The target is the CRISPR-associated protein Cas2 from Spirochaetales. The site is formed by two helical stretches and their adjoining loops, where many charged side chains mix with a few hydrophobic ones.

Target sequence: MFVSIALDPGSEERARELSNLLAQYGFEKIQRGLWESAIVSPATLSRVKRDLDRATDAFDRIRIYQFPLEGTLVLSTLKDKKWRRLVARGGQEKTISVQTTRIVKRK

Starting antibody Fv: VH: QVQLVQSGAEVKKPGASVKVSCKASGYTFTDSSINWVRQAPGQGLEWMGLINAYSGETNYAQKLQGRVTMTTDTSTSTAYMELRSLRSDDTAVYYCARSLRRDYLDYWGQGTLVTVSS VL: DIQMTQSPSSLSASVGDRVTITCKASQNIYMFLGWYQQKPGKAPKRLIYSASSLQSGVPSRFSGSGSGTEFTLTISNLQPEDFATYYCQQYFGKTSTFGQGTKLEIK

Modelled complex:
């Protein structure tokens, strides 16, 4: 599944600590406060949620968007004053089409 | 500036309870968690638990679960730690320590000696 | 609770030496680790947070490293005031744990 995680950490130190945690799970920082991964199993997401719960307290806020890949997910990103469209297509298989779409516009 | 001032030393008998206070000043109390750490004579530091002054949430070390209660009074910026059913091995210096929107302990109280003897 | 194993338990060194103290966690704690210095009769003093970040006012001869399960405090060019007991602290979960301490003595 495609997963997007929005963080509102209680401090800059917490932001760095949570970034390290998410990076170890293979999430990429899309922008300040936003991490995404196109390939997340249900078991992996459960572990991420558990670790985030353990690593945070009442001063932190997190929102997670989980997109089952049985359809098409369309994302629009404004970067360097240019809109780009990213398309993730899913199925029951962990296919490269989601990764290929995601790779096209990194830099 | 930031201060944590603890109540005075106490002498208790086995089976009694003790309640140590920790008054905070110089910052917004509800932005912090107050941790309690004890140190027996000649021994290392033992984390006892914490209370989040914003939410009231408590977390206790497994060893002390059922014997310890941590509370706050936000109107006086004061945290309390009560340890029940005291034993001689509870003799220690008890510290309160602040974690301000962070989980590490940046300011510590002066310590409170609790002696448990028959 | 997460266990912290600190080594060595004591260490003798001379002024000007370089010493290394190690902490091992019983599970992944990412970078949620602090280092503390304690002198007799005094409350502990924070040296390092987030595994490697130096507390303001702490001399640069102190450094921390590591992530995951193994962490190191290094003290270079030892000074007379550095002879003390050192503790690591994990703060990843809902509970916290100190290592058992390392007493650093003058040779």
């Amino acid at each position: 599944m495609f997963v997007s995680i929005a963080l509102d950490p209680g401090s800059e130190e917490r932001a760095r600590e949570l970034s390290n945690l998410l990076a170890q799970y293979g999430f990429e920082k899309i922008q300040r406060g936003l991490w995404e991964s196109a390939i997340v199993s249900p078991a992996t997401l459960s572990r991420v949620k558990r670790d985030l719960d353990r690593a945070t307290d009442a001063f932190d806020r997190i929102r997670i968007y989980q997109f089952p890949l049985e359809g098409t997910l369309v994302l629009s990103t404004l970067k360097d004053k240019k809109w780009r469209r990213l398309v993730a297509r899913g199925g029951q298989e962990k296919t490269i089409s989601v990764q290929t779409t995601r790779i096209v516009k990194r830099k | 500036q930031v201060q944590l001032v603890q109540s005075g030393a106490e002498v208790k008998k086995p089976g009694a309870s003790v309640k140590v206070s920790c008054k905070a000043s110089g910052y917004t109390f509800t932005d912090s968690s107050i941790n309690w750490v004890r140190q027996a004579p000649g021994q290392g530091l033992e984390w006892m638990g914490l209370i989040n002054a914003y939410s009231g949430e408590t977390n206790y070390a497994q060893k002390l679960q059922g014997r310890v209660t941590m509370t706050t009074d936000t109107s006086t910026s004061t945290a309390y730690m009560e340890l029940r059913s005291l034993r001689s091995d509870d003799t220690a210096v008890y510290y309160c320590a602040r974690s301000l929107r962070r989980d590490y302990l940046d300011y510590w109280g002066q310590g409170t000696l609790v002696t448990v003897s028959s | 609770d997460i266990q912290m194993t600190q080594s060595p338990s004591s260490l003798s060194a001379s002024v000007g030496d370089r010493v290394t103290i190690t902490c091992k966690a019983s599970q992944n704690i990412y970078m949620f680790l602090g280092w503390y210095q304690q002198k007799p009769g005094k409350a502990p003093k924070r040296l390092i947070y987030s595994a490697s970040s130096l507390q303001s006012g702490v001399p640069s001869r102190f450094s921390g490293s590591g992530s995951g399960t193994e962490f190191t405090l290094t003290i270079s060019n030892l000074q007379p005031e550095d002879f003390a007991t050192y503790y690591c602290q994990q703060y990843f979960g809902k509970t916290s744990t100190f290592g058992q301490g390392t007493k650093l003595e003058i040779k």

Binder residues are marked HC (heavy chain) or LC (light chain) and numbered sequentially along each chain; unmarked residues belong to Cas2. One side of the site runs from Gly10 to Tyr25, the other from Asp51 to Phe59. Every structure here, and every gain, loss or tie, is computed rather than measured. Each variant is built on and compared with the template, meaning the best design so far.

LC Y91P/F92P, in CDR-L3, is predicted to impair binding. In the template, LC Tyr91 hydrogen-bonds to Glu17, while LC Phe92 lies against Asp51, Arg54 and Ala55. The variant cannot be placed reliably on Cas2. Losing two aromatic rings and constraining the backbone could both hurt, but the effects cannot be separated.

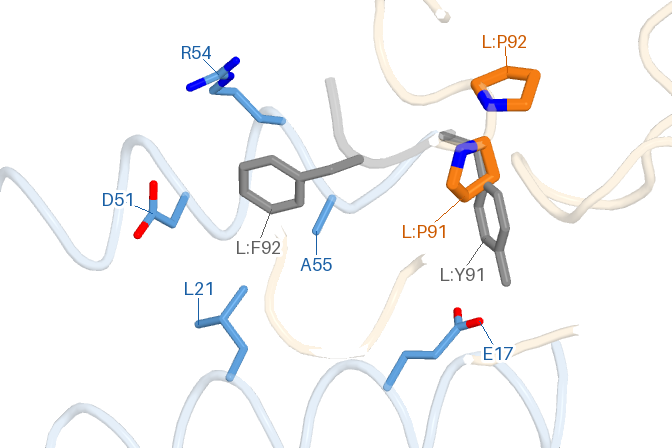
LC Y91P/F92P overlaid on the template's pose near Glu17, Asp51, Arg54 and Ala55, with old side chains gray, new ones orange and target residues blue. Each close-up shows one of several predicted models, with close polar atoms joined by dashes; the description keeps to bonds found in a majority of the models.

In CDR-L1, LC F32E is also predicted to impair binding. LC Phe32 rests against Glu17 and Ala55. No dependable complex emerges with glutamate, plausibly because it removes a packing surface and brings a negative charge beside Glu17.

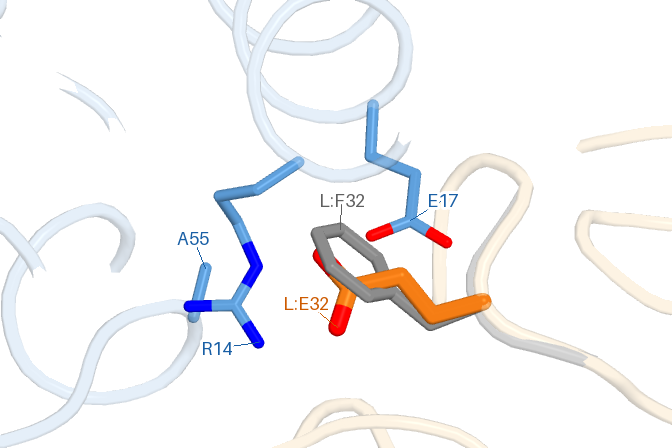
LC F32E overlaid on the template's pose, with Arg14, Glu17 and Ala55.

The prediction for HC N52W is impaired binding. HC Asn52, in CDR-H2, sits against Phe59. Tryptophan might seem a natural partner for that ring, but it may be too bulky here; its placement is too uncertain to tell.

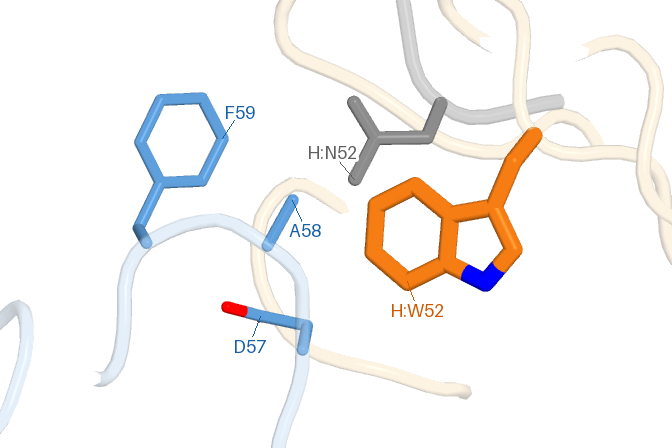
HC N52W with Asp57, Ala58 and Phe59.

HC R101G, in CDR-H3, is expected to impair binding. HC Arg101 also leans on Phe59, a reminder that arginine offers packing surface as well as charge. Glycine offers neither, which may be why the variant has no well-defined binding mode.

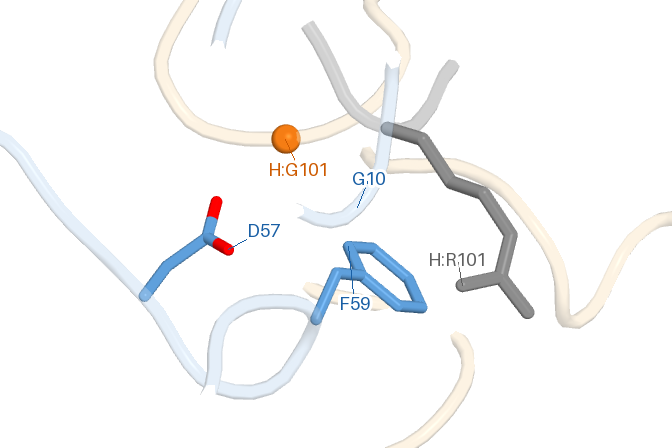
HC R101G with Gly10, Asp57 and Phe59.

Together, LC S50K/Y91N are predicted to impair binding. LC Ser50 in CDR-L2 and LC Tyr91 both touch Glu17 and hydrogen-bond to it. Lysine could in principle pair with that acid, but no trustworthy structure results, and neither substitution can be blamed alone.

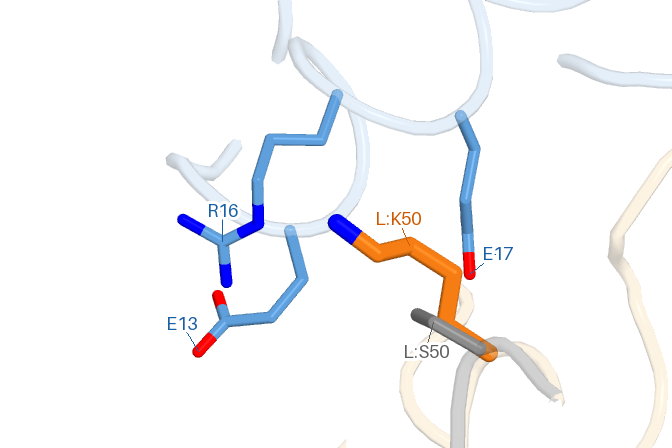
LC S50K overlaid on the template's pose, with Glu13, Arg16 and Glu17.

HC R102G is predicted to improve binding and becomes the template. HC Arg102 forms a salt bridge with Glu13, whereas glycine only grazes Ser11, Glu13 and Arg14. New hydrogen bonds appear elsewhere, from the HC Arg101 backbone to Ser11 and from LC Ser67 to Gln24. A small residue probably lets CDR-H3 settle in a way that outweighs the lost salt bridge.

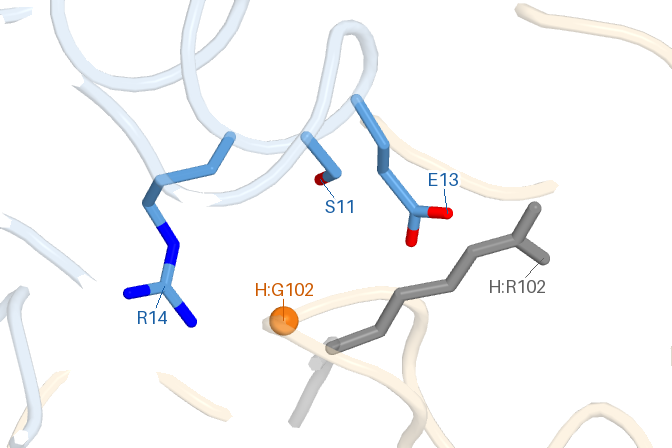
HC R102G with Ser11, Glu13 and Arg14.

With HC S32I, in CDR-H1, predicted binding is impaired. Serine and isoleucine both make only marginal contact with Phe59, so the contacts do not explain the loss.

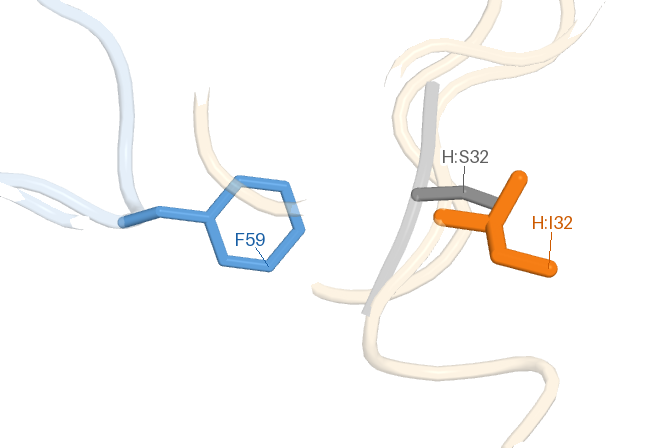
HC S32I with Phe59.

HC D31G/LC Y49L is predicted to impair binding severely. HC Asp31 merely brushes Phe59, while the framework residue LC Tyr49 lies against Glu13. Lost tyrosine packing or a looser CDR-H1 could be responsible, but the substitutions come together and give no reliable complex.

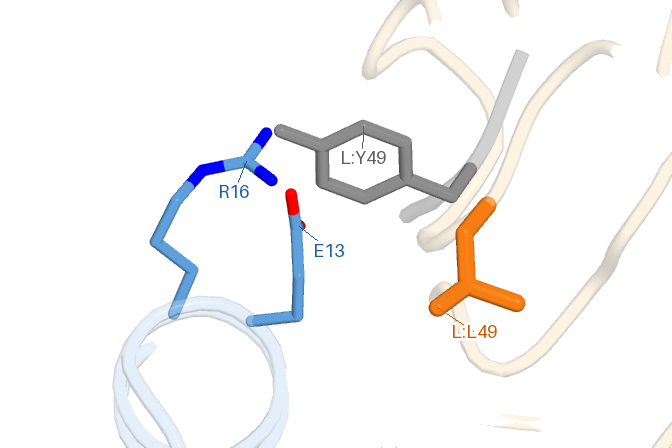
LC Y49L with Glu13 and Arg16.

HC G102S leaves predicted binding about the same, so the template keeps glycine. Serine just skims Arg14. The tie suggests that small size matters more here than glycine's special flexibility.

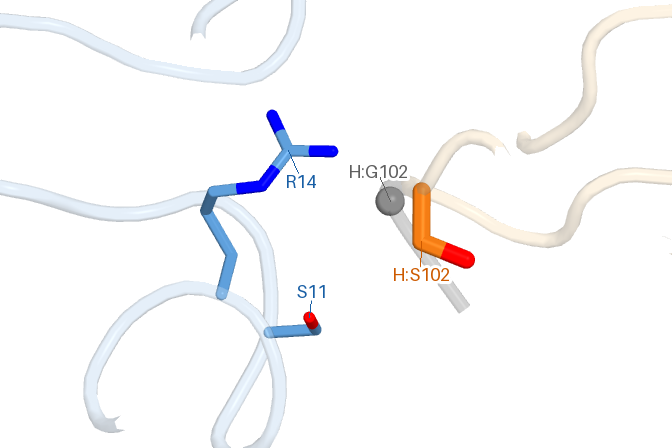
HC G102S with Ser11 and Arg14.

For HC G102R/D103G, the prediction is greatly impaired binding. This restores the less favorable arginine and removes HC Asp103, which in the template hydrogen-bonds to Ser11 and touches Glu13 despite their like charges. The new geometry is uncertain. The size of the loss hints that the aspartate contributes, though its substitution is not tested alone on this template.

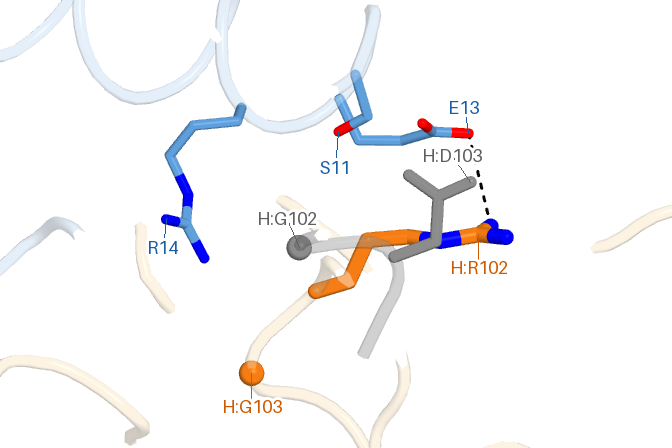
HC G102R/D103G with Ser11, Glu13 and Arg14.

HC D31V is predicted to impair binding. Valine, like aspartate, hardly reaches Phe59. The hydrogen bond between LC Ser67 and Gln24 disappears, which may reflect a shift in the whole Fv, but nothing local accounts for the result.

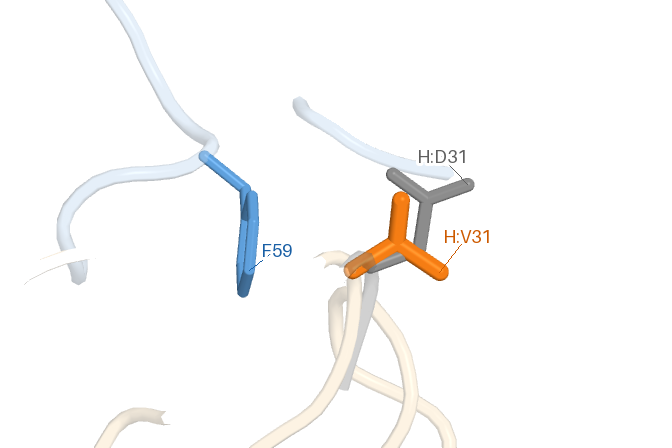
HC D31V with Phe59.

Back in CDR-L1, LC Y30L is expected to impair binding. LC Tyr30 fits against Leu21, Gln24 and Asp51 and hydrogen-bonds to Asp51. Leucine still touches Leu21 and Asp51 but loses that bond and the Gln24 contact. LC Ser67 also lets go of Gln24, while LC Tyr49 gains a hydrogen bond to Arg16. This partly polar patch seems to suit a ring tipped with a hydroxyl.

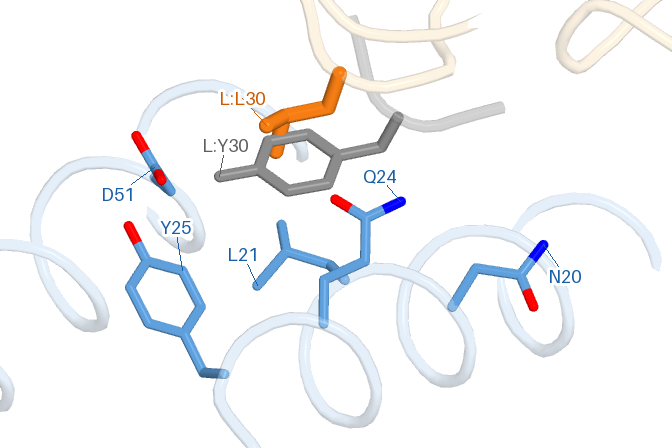
LC Y30L with Asn20, Leu21, Gln24, Tyr25 and Asp51.

LC Y91K is predicted to improve binding and is carried forward. The tyrosine's contacts with Glu17 vanish and the lysine sits near Arg14, which looks unfavorable. However, HC Tyr104 takes over packing and hydrogen bonding at Glu17, and the HC Gly102 backbone bonds to Arg14 as the HC Arg101 backbone releases Ser11. The benefit may come from this rearrangement, along with added positive charge near an acidic patch.

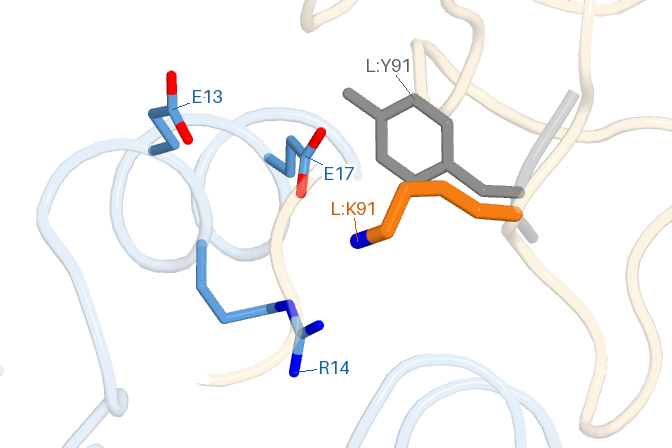
LC Y91K with Glu13, Arg14 and Glu17.

Predicted binding improves with HC Y104A/LC M31I, which becomes the template. HC Ala104 gives up the tyrosine's hold on Glu17 and makes a backbone hydrogen bond to Glu13. LC Ile31 covers Arg16, Glu17 and Asn20, as methionine does. Around them, LC Arg46 gains a salt bridge to Glu13, LC Phe32 reaches Leu21 and LC Ser50 meets Arg16, while LC Ser52 loses its hydrogen bond to Arg16. The surfaces may fit together more closely, though neither substitution can take sole credit.

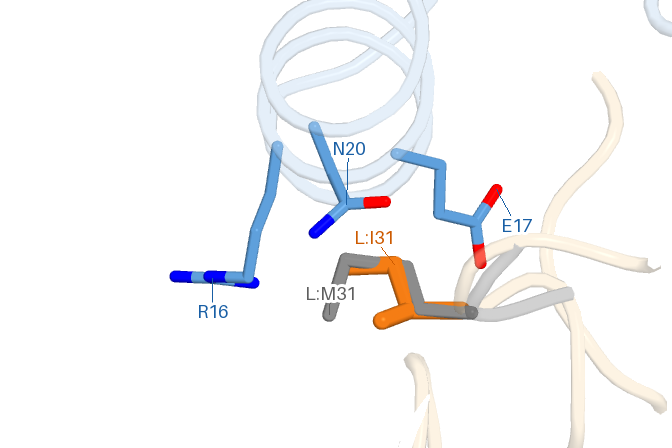
LC M31I with Arg16, Glu17 and Asn20.

HC R101V is predicted to impair binding sharply. In this template, HC Arg101 spans Gly10 and Phe59 and hydrogen-bonds to the Gly10 backbone. Valine, like glycine earlier, yields no convincing complex, suggesting that the position needs arginine's reach and perhaps its polar tip.

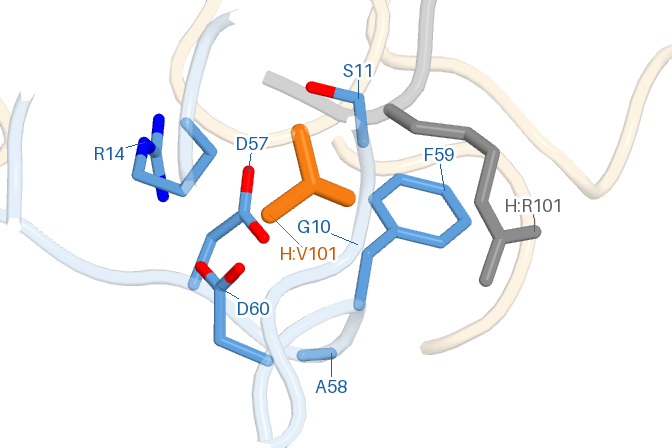
HC R101V overlaid on the template's pose, near Gly10, Ser11, Arg14, Asp57 and Phe59.

With LC I31H, the prediction is impaired binding. Histidine hydrogen-bonds to Asn20 through both backbone and side chain, and LC Ser67 bonds to Gln24, but isoleucine's packing against Arg16 and Glu17 is gone. Broad nonpolar contact along this helix appears to be worth more than the added hydrogen bonds.

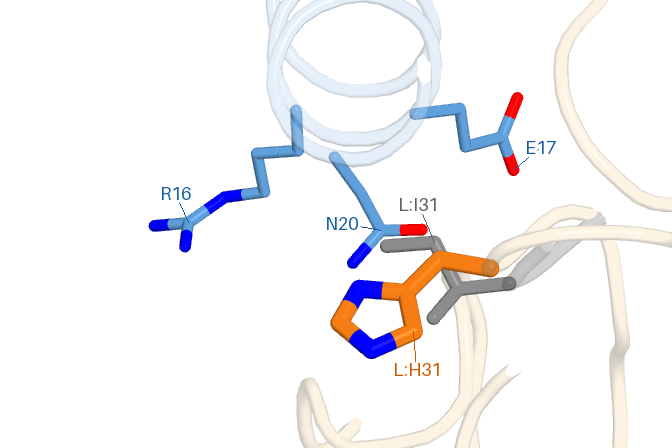
LC I31H with Arg16, Glu17 and Asn20.

HC T30Y, in CDR-H1, is predicted to be roughly neutral and is not kept. Threonine and tyrosine both stay at the fringe of Phe59, so the larger ring apparently finds nothing useful to do.

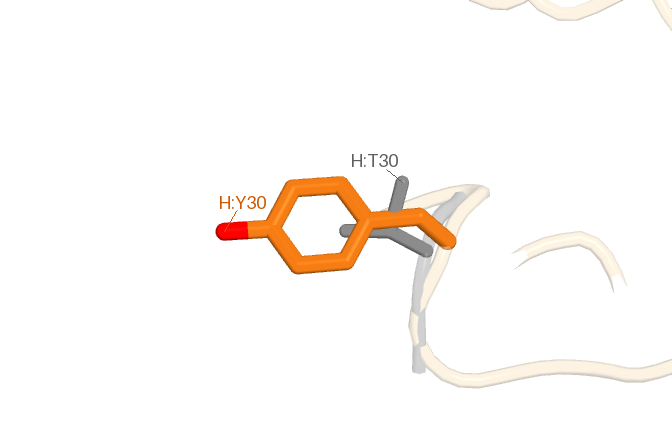
HC T30Y, with no target residue close enough to draw.

HC T30S likewise leaves predicted binding essentially unchanged, and the template stands. Serine has the same glancing contact with Phe59, consistent with a tolerant position at the rim.

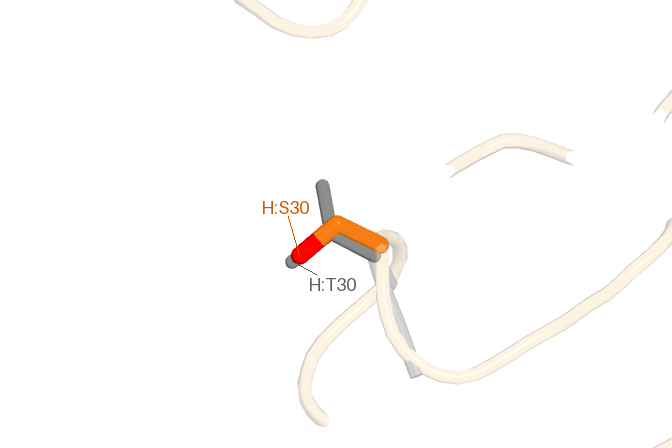
HC T30S, with no target residue near enough to show.

The best design overall carries HC R102G/Y104A and LC M31I/Y91K. It is predicted to bind far better than the starting Fv, and its interface is modelled with confidence.

Final sequence: VH: QVQLVQSGAEVKKPGASVKVSCKASGYTFTDSSINWVRQAPGQGLEWMGLINAYSGETNYAQKLQGRVTMTTDTSTSTAYMELRSLRSDDTAVYYCARSLRGDALDYWGQGTLVTVSS VL: DIQMTQSPSSLSASVGDRVTITCKASQNIYIFLGWYQQKPGKAPKRLIYSASSLQSGVPSRFSGSGSGTEFTLTISNLQPEDFATYYCQQKFGKTSTFGQGTKLEIK

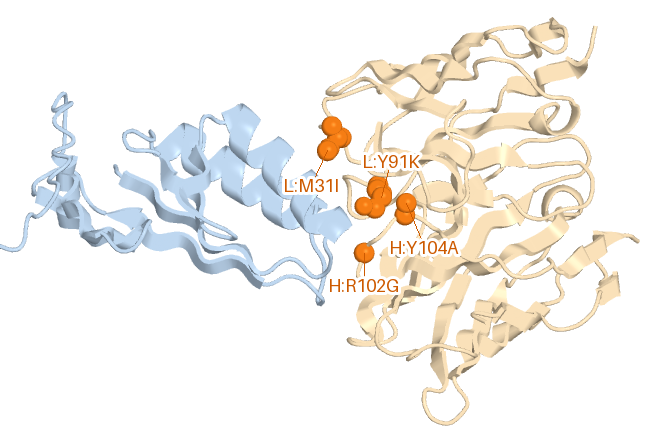
The final complex, with Cas2 pale blue, the binder pale orange and side chains that differ from the start as orange spheres.

For this target, the predictions favor aromatic and nonpolar packing across the two helices. That means LC Tyr30 at Leu21, Gln24 and Asp51, LC Phe32 at Glu17, Leu21 and Ala55, and a hydrophobic residue such as LC Ile31 along Arg16, Glu17 and Asn20. LC Phe92 adds a ring against Asp51, Arg54 and Ala55, though it is never changed alone.

The acidic pair Glu13 and Glu17 appears to want well-placed positive charges and hydrogen-bond donors. In the final model, LC Lys91 forms salt bridges with both, LC Arg46 pairs with Glu13 beside LC Tyr49, and LC Ser50 bonds to Glu17.

In CDR-H3, the favored pattern is a long HC Arg101 linking Gly10 and Phe59, followed by glycine or serine at HC 102. HC Asp103 bonds to Ser11, and alanine at HC 104 is favored in combination with LC Ile31. HC Asn52 and HC Tyr54 complete the contact with Phe59.

The predictions argue against shortening HC Arg101, placing tryptophan at HC 52 or arginine at HC 102, and putting paired prolines in CDR-L3. They also disfavor leucine at LC 30, histidine at LC 31 and an acid at LC 32. CDR-H1 offers no gain among the substitutions tried: HC 30 is indifferent, and branched hydrophobic residues at HC 31 or HC 32 are predicted to impair binding.